The target is a bacterial poly(3-hydroxybutyrate) depolymerase.

Target sequence: MMRLLKSLLSIACMFALFSTGNVNAQERKKPLISKTWSRIQKKSYDFKDAGKEMEYCLYVPSKYDQSKKTPLMLALHGLGSNPQQIIRYPGLTELAEEYGYIIAAPMGYNSSGWYGNAPPFLKANPSNLYELSEQDVMNVLGICRKDFNIDADRMYLMGHSMGGGGTLHLGIKYPDLWAGLAPIAPAVFRKPDELEKMKHVPVILVQGEKDNLVPARRVRPWAEKMKELKMTHEYIEVPGGDHINVIDEMPKIFDFLNQHKKSEKK

Starting nanobody, numbered sequentially along the chain: EVQLVESGGRLVRTGGSLRLSCAASGSLSSANLLGWFRQAPGKEREVVALIAYSDGNTWHADFVKGRFTISRDNAKNTVYLQMNSLKPEDTAVYYCAAFDFARVRDYWGQGTQVTVSS

The two are predicted to dock like this:
């Protein structure tokens, strides 16, 4: 976006003059660097059912105290992405540090695993890809619960795009695990009626109004169903928001999730 | 900064074939996802096909399944859409796009017109 910096050129020249190649090499020349990123850990485990080592990323707050129950958020990346990228989403590790959350970002087997949320029009390769992808998420959850004093009543799931669809899938499949869900621009292939299975689970659903990859018209029925079912939820449709810039809503996601614990009997 | 330029759109007869190209001026290696989208007059833009940069896995919309194929050539920094068995309903402006989730950026071409005559 070469548009806005110190426009030394007159407005009358329009924007074409800046382009440039000079911008290309230093595009995004002001990287977003968080001090909390130095605490991100690259981890792996022996994923025996897949026959290979499987990576995940981990953030442990500096004030983590083994004697106290700690909230956990699993972060599910989008199609073609990876744990290293989602864990560095703007605000994520800073808010995790501020509120004392452990964040774990599983690989989901590979960058196209869909976490068990099988798109109806794809052929899995390997044939059990989606099962392995879901299993990897559940394995990383288990590793975190073994390695840390995790508050079983404060386990949260957040995901973007493919991971947003995975968030809803795992909410529907394991509704008693989660204290709250944060699907962001979720790639949805199922009917919202399945929310009946998780109607006790709080959800903050974030969507861009102008999302060209996941149109808001596909996501709005999910928000409408949450209202019909009287679920505890927020629906944030970002005006002018696209598939990517909705990531900036991370502070509102933490505000919502912090208000909810899995203490209700249901 | 990535700039995307589509080419290959033209008039073709029903049942014909066409290959669209999308050349990038900059590295696509930071992009997570590349794809083709289309917009017919009076309709919303819709995704046609996607390809994950890192592993080459693809997705195709149901309305083009079996007829269109997305692919890429990393050496030429180019994404393709092979379009077979074209129908009048495929008439649209076709756009190439790239998505960089980590940098919170997306990039769009200006589009190429495909017209399928009866």
């Amino acid at each position: 976006m070469m548009r806005l910096l110190k426009s030394l050129l007159s407005i009358a020249c329009m924007f074409a003059l800046f382009s440039t190649g000079n911008v290309n090499a230093q595009e995004r020349k002001k990287p977003l660097i968080s001090k909390t990123w130095s605490r991100i850990q690259k981890k792996s485990y022996d994923f025996k059912d897949a026959g290979k080592e499987m990576e995940y990323c981990l953030y442990v707050p500096s004030k983590y105290d083994q004697s106290k129950k700690t909230p956990l958020m699993l972060a599910l990346h989008g199609l073609g992405s990876n744990p290293q990228q989602i864990i560095r989403y703007p605000g994520l590790t800073e808010l995790a540090e501020e509120y004392g959350y452990i964040i774990a970002a599983p690989m989901g087997y590979n960058s196209s695993g869909w976490y068990g949320n099988a798109p109806p029009f794809l052929k899995a390769n390997p044939s059990n890809l989606y099962e392995l992808s879901e299993q990897d998420v559940m394995n990383v959850l288990g590793i975190c619960r073994k390695d840390f004093n995790i508050d079983a009543d404060r386990m949260y799931l957040m995901g973007h795009s493919m991971g947003g669809g995975g968030t809803l899938h795992l909410g529907i499949k394991y509704p008693d695990l989660w204290a709250g869900l944060a699907p962001i621009a979720p790639a949805v292939f199922r009917k919202p009626d399945e929310l009946e299975k998780m109607k006790h689970v709080p959800v903050i659903l974030v969507q861009g109004e102008k999302d060209n990859l996941v149109p808001a018209r596909r996501v709005r029925p999910w928000a409408e169903k949450m209202k019909e079912l009287k679920m505890t939820h927020e629906y944030i449709e970002v005006p002018g928001g696209d598939h990517i810039n909705v990531i900036d809503e991370m502070p509102k996601i933490f505000d919502f999730l912090n208000q909810h614990k899995k203490s209700e009997k249901k | 900064e990535v700039q995307l330029v589509e080419s290959g759109g033209r008039l073709v007869r029903t049942g014909g074939s066409l290959r669209l190209s999308c050349a990038a001026s900059g590295s696509l290696s930071s992009a997570n996802l590349l794809g083709w989208f289309r917009q017919a007059p009076g309709k919303e833009r819709e995704v046609v096909a996607l390809i994950a940069y890192s592993d080459g896995n693809t997705w195709h919309a149901d309305f083009v399944k079996g007829r269109f194929t997305i692919s890429r050539d990393n050496a030429k920094n180019t994404v393709y859409l092979q379009m077979n068995s074209l129908k009048p309903e495929d008439t649209a402006v076709y756009y190439c796009a790239a998505f960089d989730f980590a940098r919170v950026r997306d990039y769009w071409g200006q589009g190429t017109q495909v017209t399928v005559s009866s």

All structures and binding outcomes here are computer predictions, not measurements.

## Variant 1: D106S

Binder D106, in CDR3, sits close to another acid, target D242. For the D106S variant, predicted affinity improves greatly. Serine only grazes D242, so the gain probably comes from relieving charge repulsion. This variant becomes the reference.

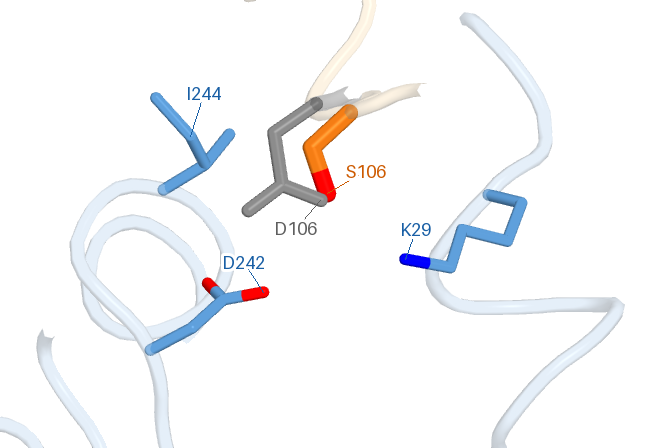
D106S beside target K29, D242 and I244, with the old side chain gray, the new one orange and target residues blue. In every panel, a dashed line is a polar contact in that particular model; only those that persist from model to model count as bonds in the text.

## Variant 2: R105K

R105, also in CDR3, brushes target K30 and I244. R105K is expected to leave the complex about as stable as before. Lysine keeps the charge and a faint contact with I244, and the reference stands.

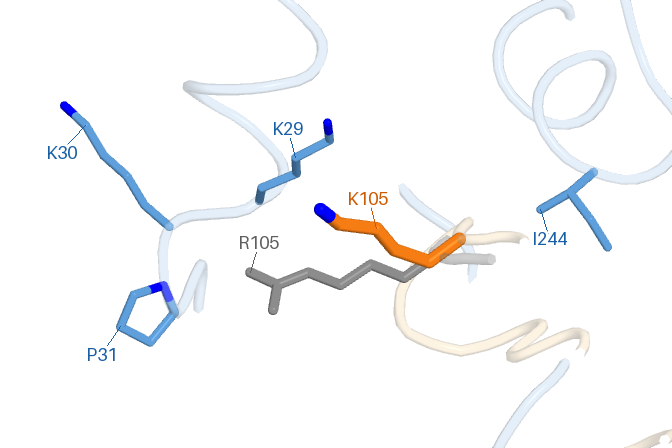
R105K near target K30 and I244.

## Variant 3: R105N

The same arginine, lightly touching target K30 and I244, becomes a neutral asparagine. Judged against the reference, R105N confers essentially no change in predicted binding. Asparagine still grazes I244, while binder V47 loses its packing against target L213. Neither length nor charge seems important at 105, and arginine stays.

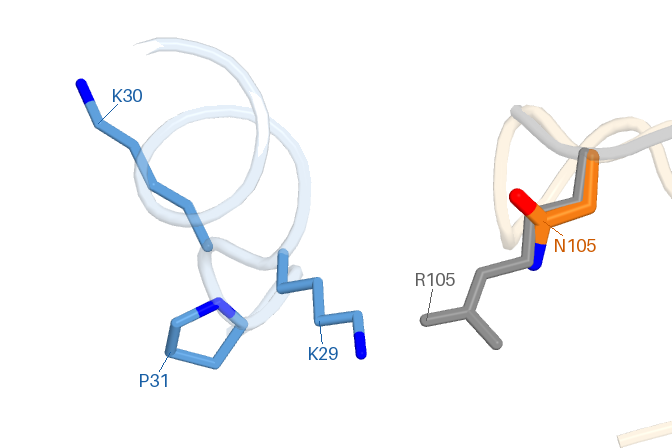
R105N near target K29, K30 and P31.

## Variant 4: N32L

In CDR1, N32 rests against target G80 and hydrogen-bonds to its backbone and to target Q85. The prediction for N32L is poorer binding. Leucine makes neither bond and scarcely reaches G80. The pose shifts, bringing binder A31 against Q85 and taking binder F101 off target G78. This site probably needs a polar side chain, so N32 is retained.

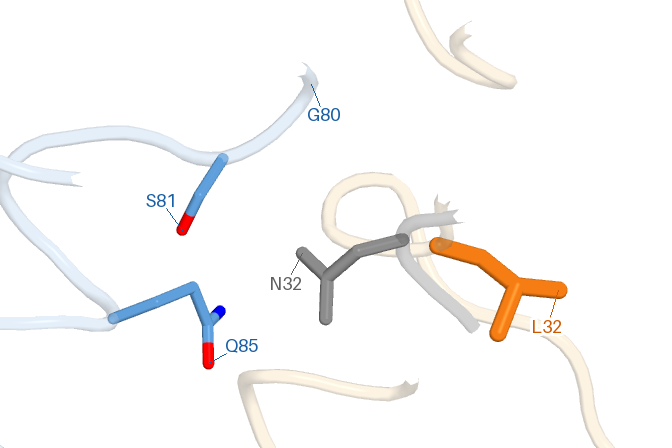
N32L with target G80, S81 and Q85.

## Variant 5: S54N

In the reference, S54 of CDR2 makes only glancing contact with target G80 and S111. Modelled binding after S54N is about the same. Asparagine skims G80 alone, and binder V47 comes off target L213. The larger polar group finds no new partner and is not adopted.

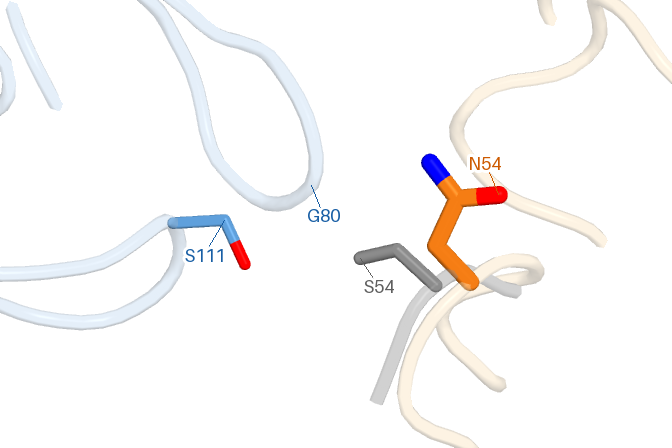
S54N with target G80 and S111.

## Variant 6: F101M

F101 in CDR3 nestles among target G78, S81, Y89, H160 and I244. With the reference as the baseline, F101M keeps computed affinity roughly level. Methionine holds Y89, H160 and I244 while giving up G78 and S81, suggesting that hydrophobic bulk matters more than the ring. Phenylalanine remains.

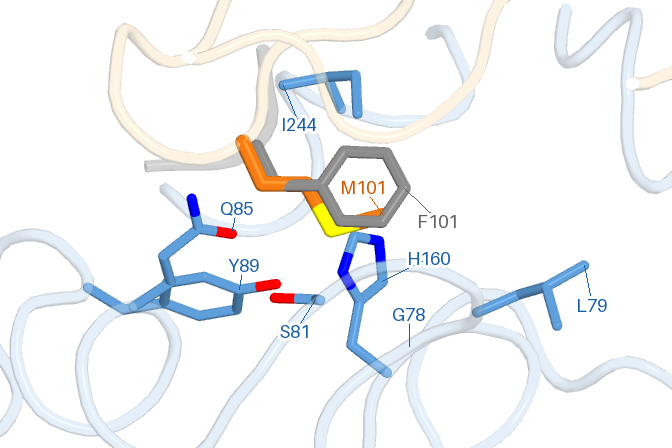
F101M among target G78, S81, Y89, H160 and I244.

## Variant 7: V104R

V104 in CDR3 lies against target P90, I244 and N245. For the V104R variant, predicted affinity improves. Arginine runs along target P90, I244 and I247 and forms a salt bridge with D248, although binder V47 loses contact with target L213. The likely benefit is a side chain that reaches the acid while preserving nonpolar packing. This is the new reference.

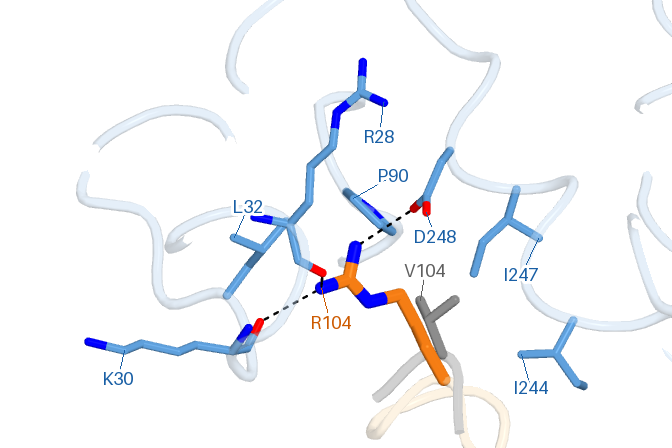
V104R with target P90, I244, I247 and D248.

## Variant 8: L28I

L28 in CDR1 has no consistent contact with the target. L28I is expected to leave the strength of the complex essentially unchanged. Isoleucine is equally uninvolved, and a hydrogen bond gained between binder D55 and target S112 brings no evident benefit. The reference keeps leucine.

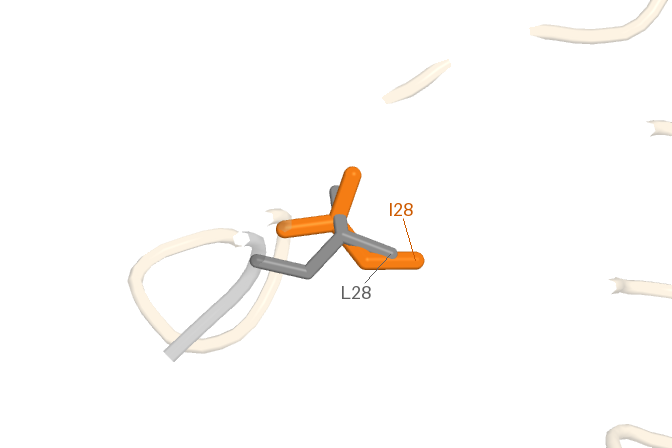
L28I, with no target residue near enough to draw.

## Variant 9: N32S, F99L and R103A

Binder N32 hydrogen-bonds to target Q85 and the G80 backbone. In CDR3, F99 packs against target L213 and I244, while R103 has no stable partner. Against the reference, N32S, F99L and R103A together confer greatly diminished predicted binding.

Serine keeps the Q85 bond but loses G80, leucine only brushes L213, alanine makes no steady contact, and the pose moves. Loosening two contact points at once could explain the drop, but no single substitution can be blamed. None is carried forward.

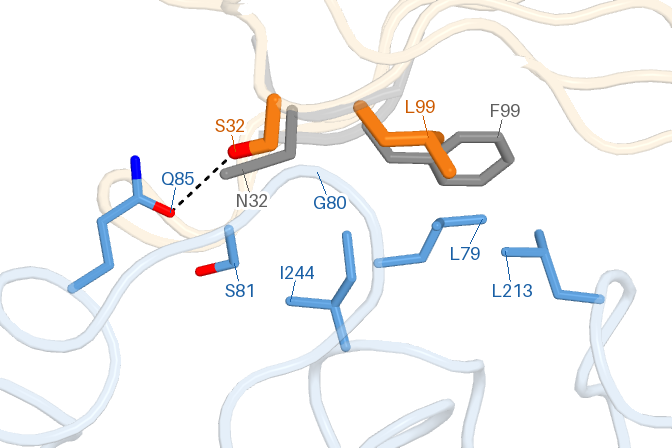
N32S and F99L with target G80, Q85, L213 and I244.

## Variant 10: F99W

Binder F99, seated on target L213 and I244, is enlarged to tryptophan. The computed verdict on F99W is poorer binding. Tryptophan touches the same residues, so the contacts do not explain the loss, though the larger ring may fit less comfortably. F99 stays.

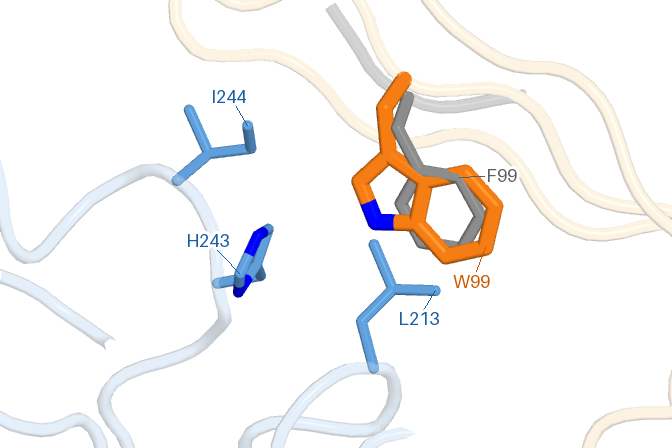
F99W near target L213, H243 and I244, with the old binder laid onto the new pose.

## Variant 11: A52V

A52 in CDR2 just reaches target G80. Predicted binding after A52V is stronger. Valine packs against target L79, and binder S54 and D55 gain hydrogen bonds to target S111 and S112, respectively. Binder N57 loses its bond to S112, and binder R104 comes off target I244. Covering L79 with a larger nonpolar group plausibly drives the gain, perhaps helped by the rearranged bonds. A52V joins the reference.

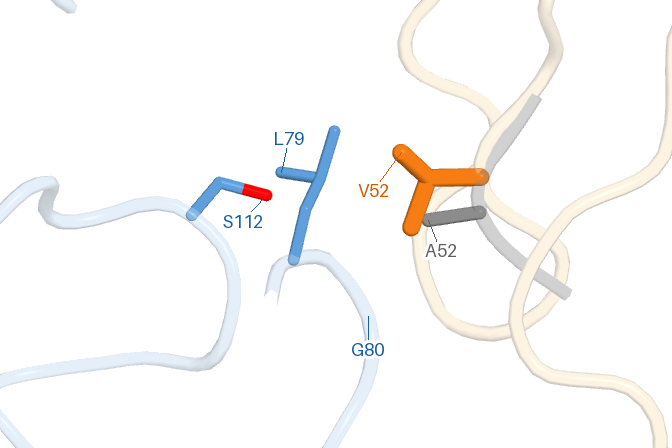
A52V with target L79, G80 and S112.

## Variant 12: F99L

Binder F99, still against target L213 and I244, now becomes leucine with no accompanying substitution. Relative to the reference, F99L keeps modelled affinity near baseline. Leucine packs only against I244, but binder V47 picks up L213 and binder K65 hydrogen-bonds to the backbone of target F121, which may compensate.

The drop in variant 9 therefore probably involves more than F99L, although the surrounding sequence differs. The reference is unchanged.

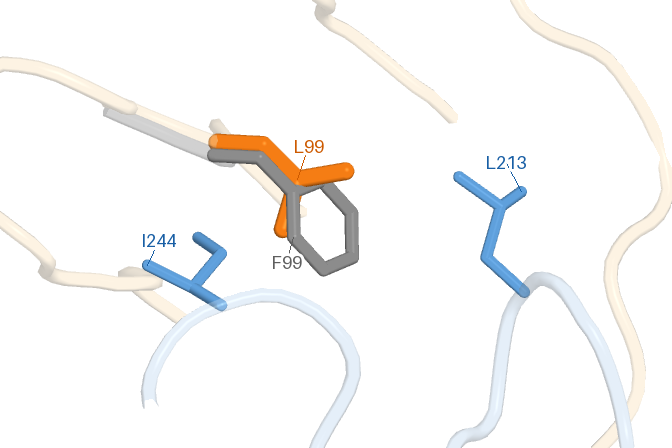
F99L with target L213 and I244.

## Variant 13: Y53V, W59I and R104V

In CDR2, Y53 has no lasting target contact and W59 leans on target F121. Binder R104 touches target P90 and I247 and pairs with D248. For the variant combining Y53V, W59I and R104V, predicted affinity improves.

Binder V53 remains uninvolved, while I59 contacts both target F121 and L122. The restored V104 gives up the salt bridge and packs against target P90, I244 and I247. Better nonpolar fit may be responsible, but the credit cannot be divided, and variant 7 favors arginine when 104 alone changes. All three substitutions enter the reference.

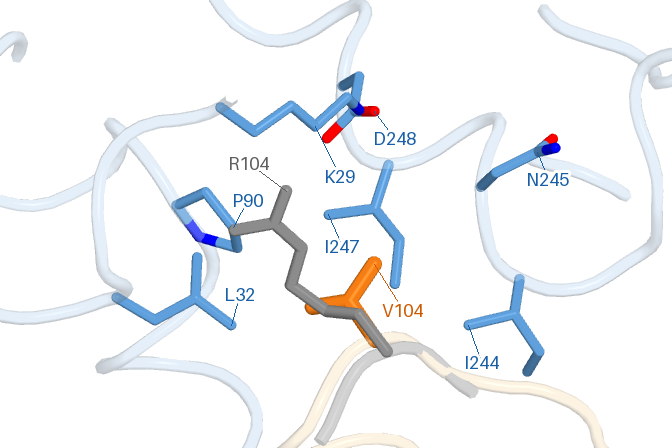
R104V with target P90, I244, I247 and D248.

## Variant 14: R103V

R103 in CDR3 still lacks a steady partner on the target. R103V is expected to leave binding much as it is. Valine finds no partner either, which suggests that this side chain contributes little. Arginine is kept.

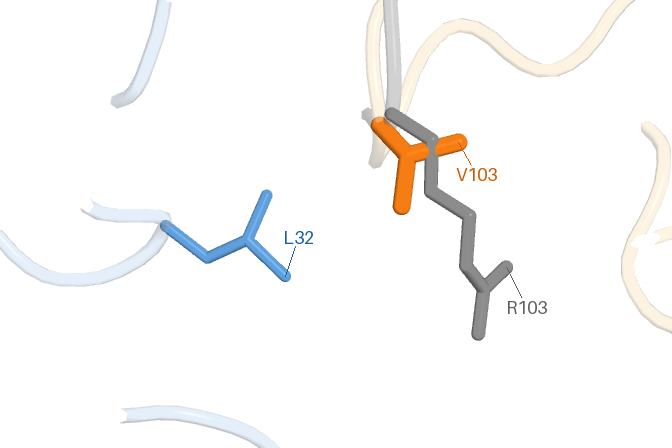
R103V near target L32.

## Variant 15: R105K

In the current reference, binder R105 only skims target I244. Judged against that design, R105K confers no appreciable change in predicted binding. Lysine makes the same slight contact, consistent with a tolerant position at the edge of the interface. It is not adopted.

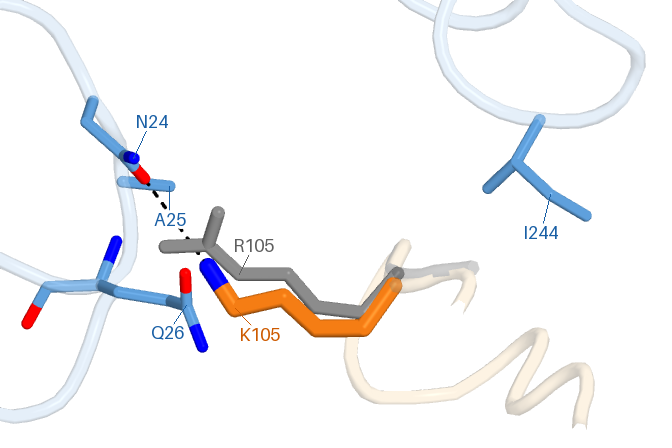
R105K near target N24, A25, Q26 and I244.

## Variant 16: F101Y

Binder F101 now sits against target G78, S81, H160 and I244. The prediction for F101Y is that binding is largely unaffected. Tyrosine preserves these contacts and adds a hydrogen bond to the backbone of target L79. The cost of taking its hydroxyl out of water may cancel that gain, and phenylalanine stays.

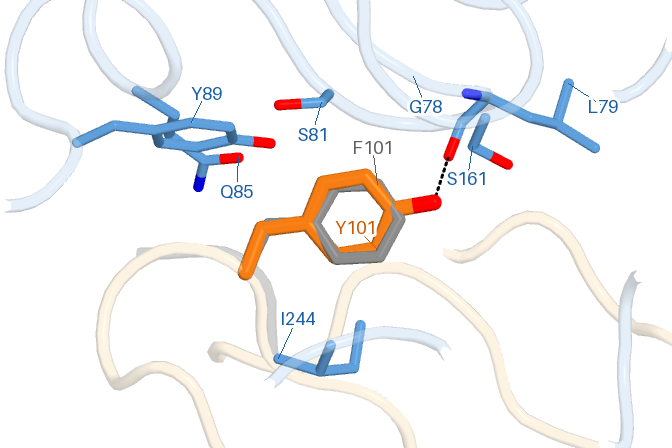
F101Y among target G78, L79, S81 and I244.

## The best design and what the target favors

Variant 13 is the best design overall, differing from the start by A52V, Y53V, W59I and D106S. Its predicted binding is far better than the start's, and its interface is modelled with confidence.

Final sequence: EVQLVESGGRLVRTGGSLRLSCAASGSLSSANLLGWFRQAPGKEREVVALIVVSDGNTIHADFVKGRFTISRDNAKNTVYLQMNSLKPEDTAVYYCAAFDFARVRSYWGQGTQVTVSS

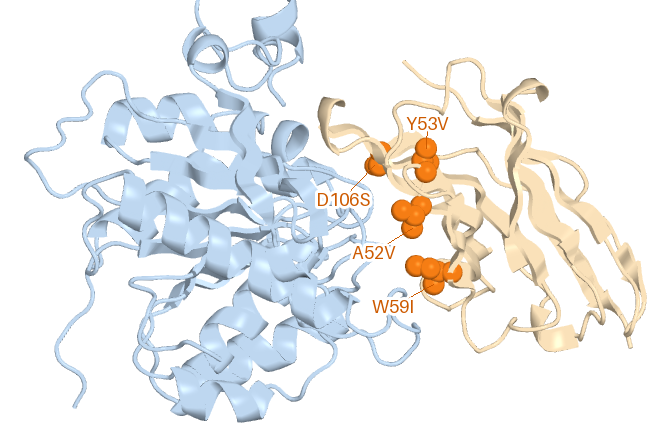
The final complex, with the target pale blue, the binder pale orange and side chains that differ from the start as orange spheres.

The predictions most clearly favor a small, neutral residue over an acid at binder 106, where the final serine hydrogen-bonds to target D242. They also favor asparagine at binder 32, bonding to target G80 and Q85, and valine at binder 52, which joins binder L33 against target L79.

Around target I244, the modelled interface rests on hydrophobic CDR3 side chains. Phenylalanine suits binder 99, with leucine tolerated as a single substitution, and phenylalanine, methionine or tyrosine serves at 101. At 104, arginine reaching target D248 wins the isolated comparison, although the best design carries valine. Binder I59 covers target F121 and L122, but is supported only as part of a combination.

Other modelled contacts look worth preserving, though their importance is largely untested. Binder F37, R45, L50 and W108 cover the target's N212 and L213 patch, binder E44 pairs with target R217, and binder S54 and D55 bond to target S111 and S112.

The substitutions tried at binder 28, 103 and 105 offer no predicted gain. The predictions argue against a negative charge at 106, tryptophan at 99 and giving up the hydrogen bonds at 32.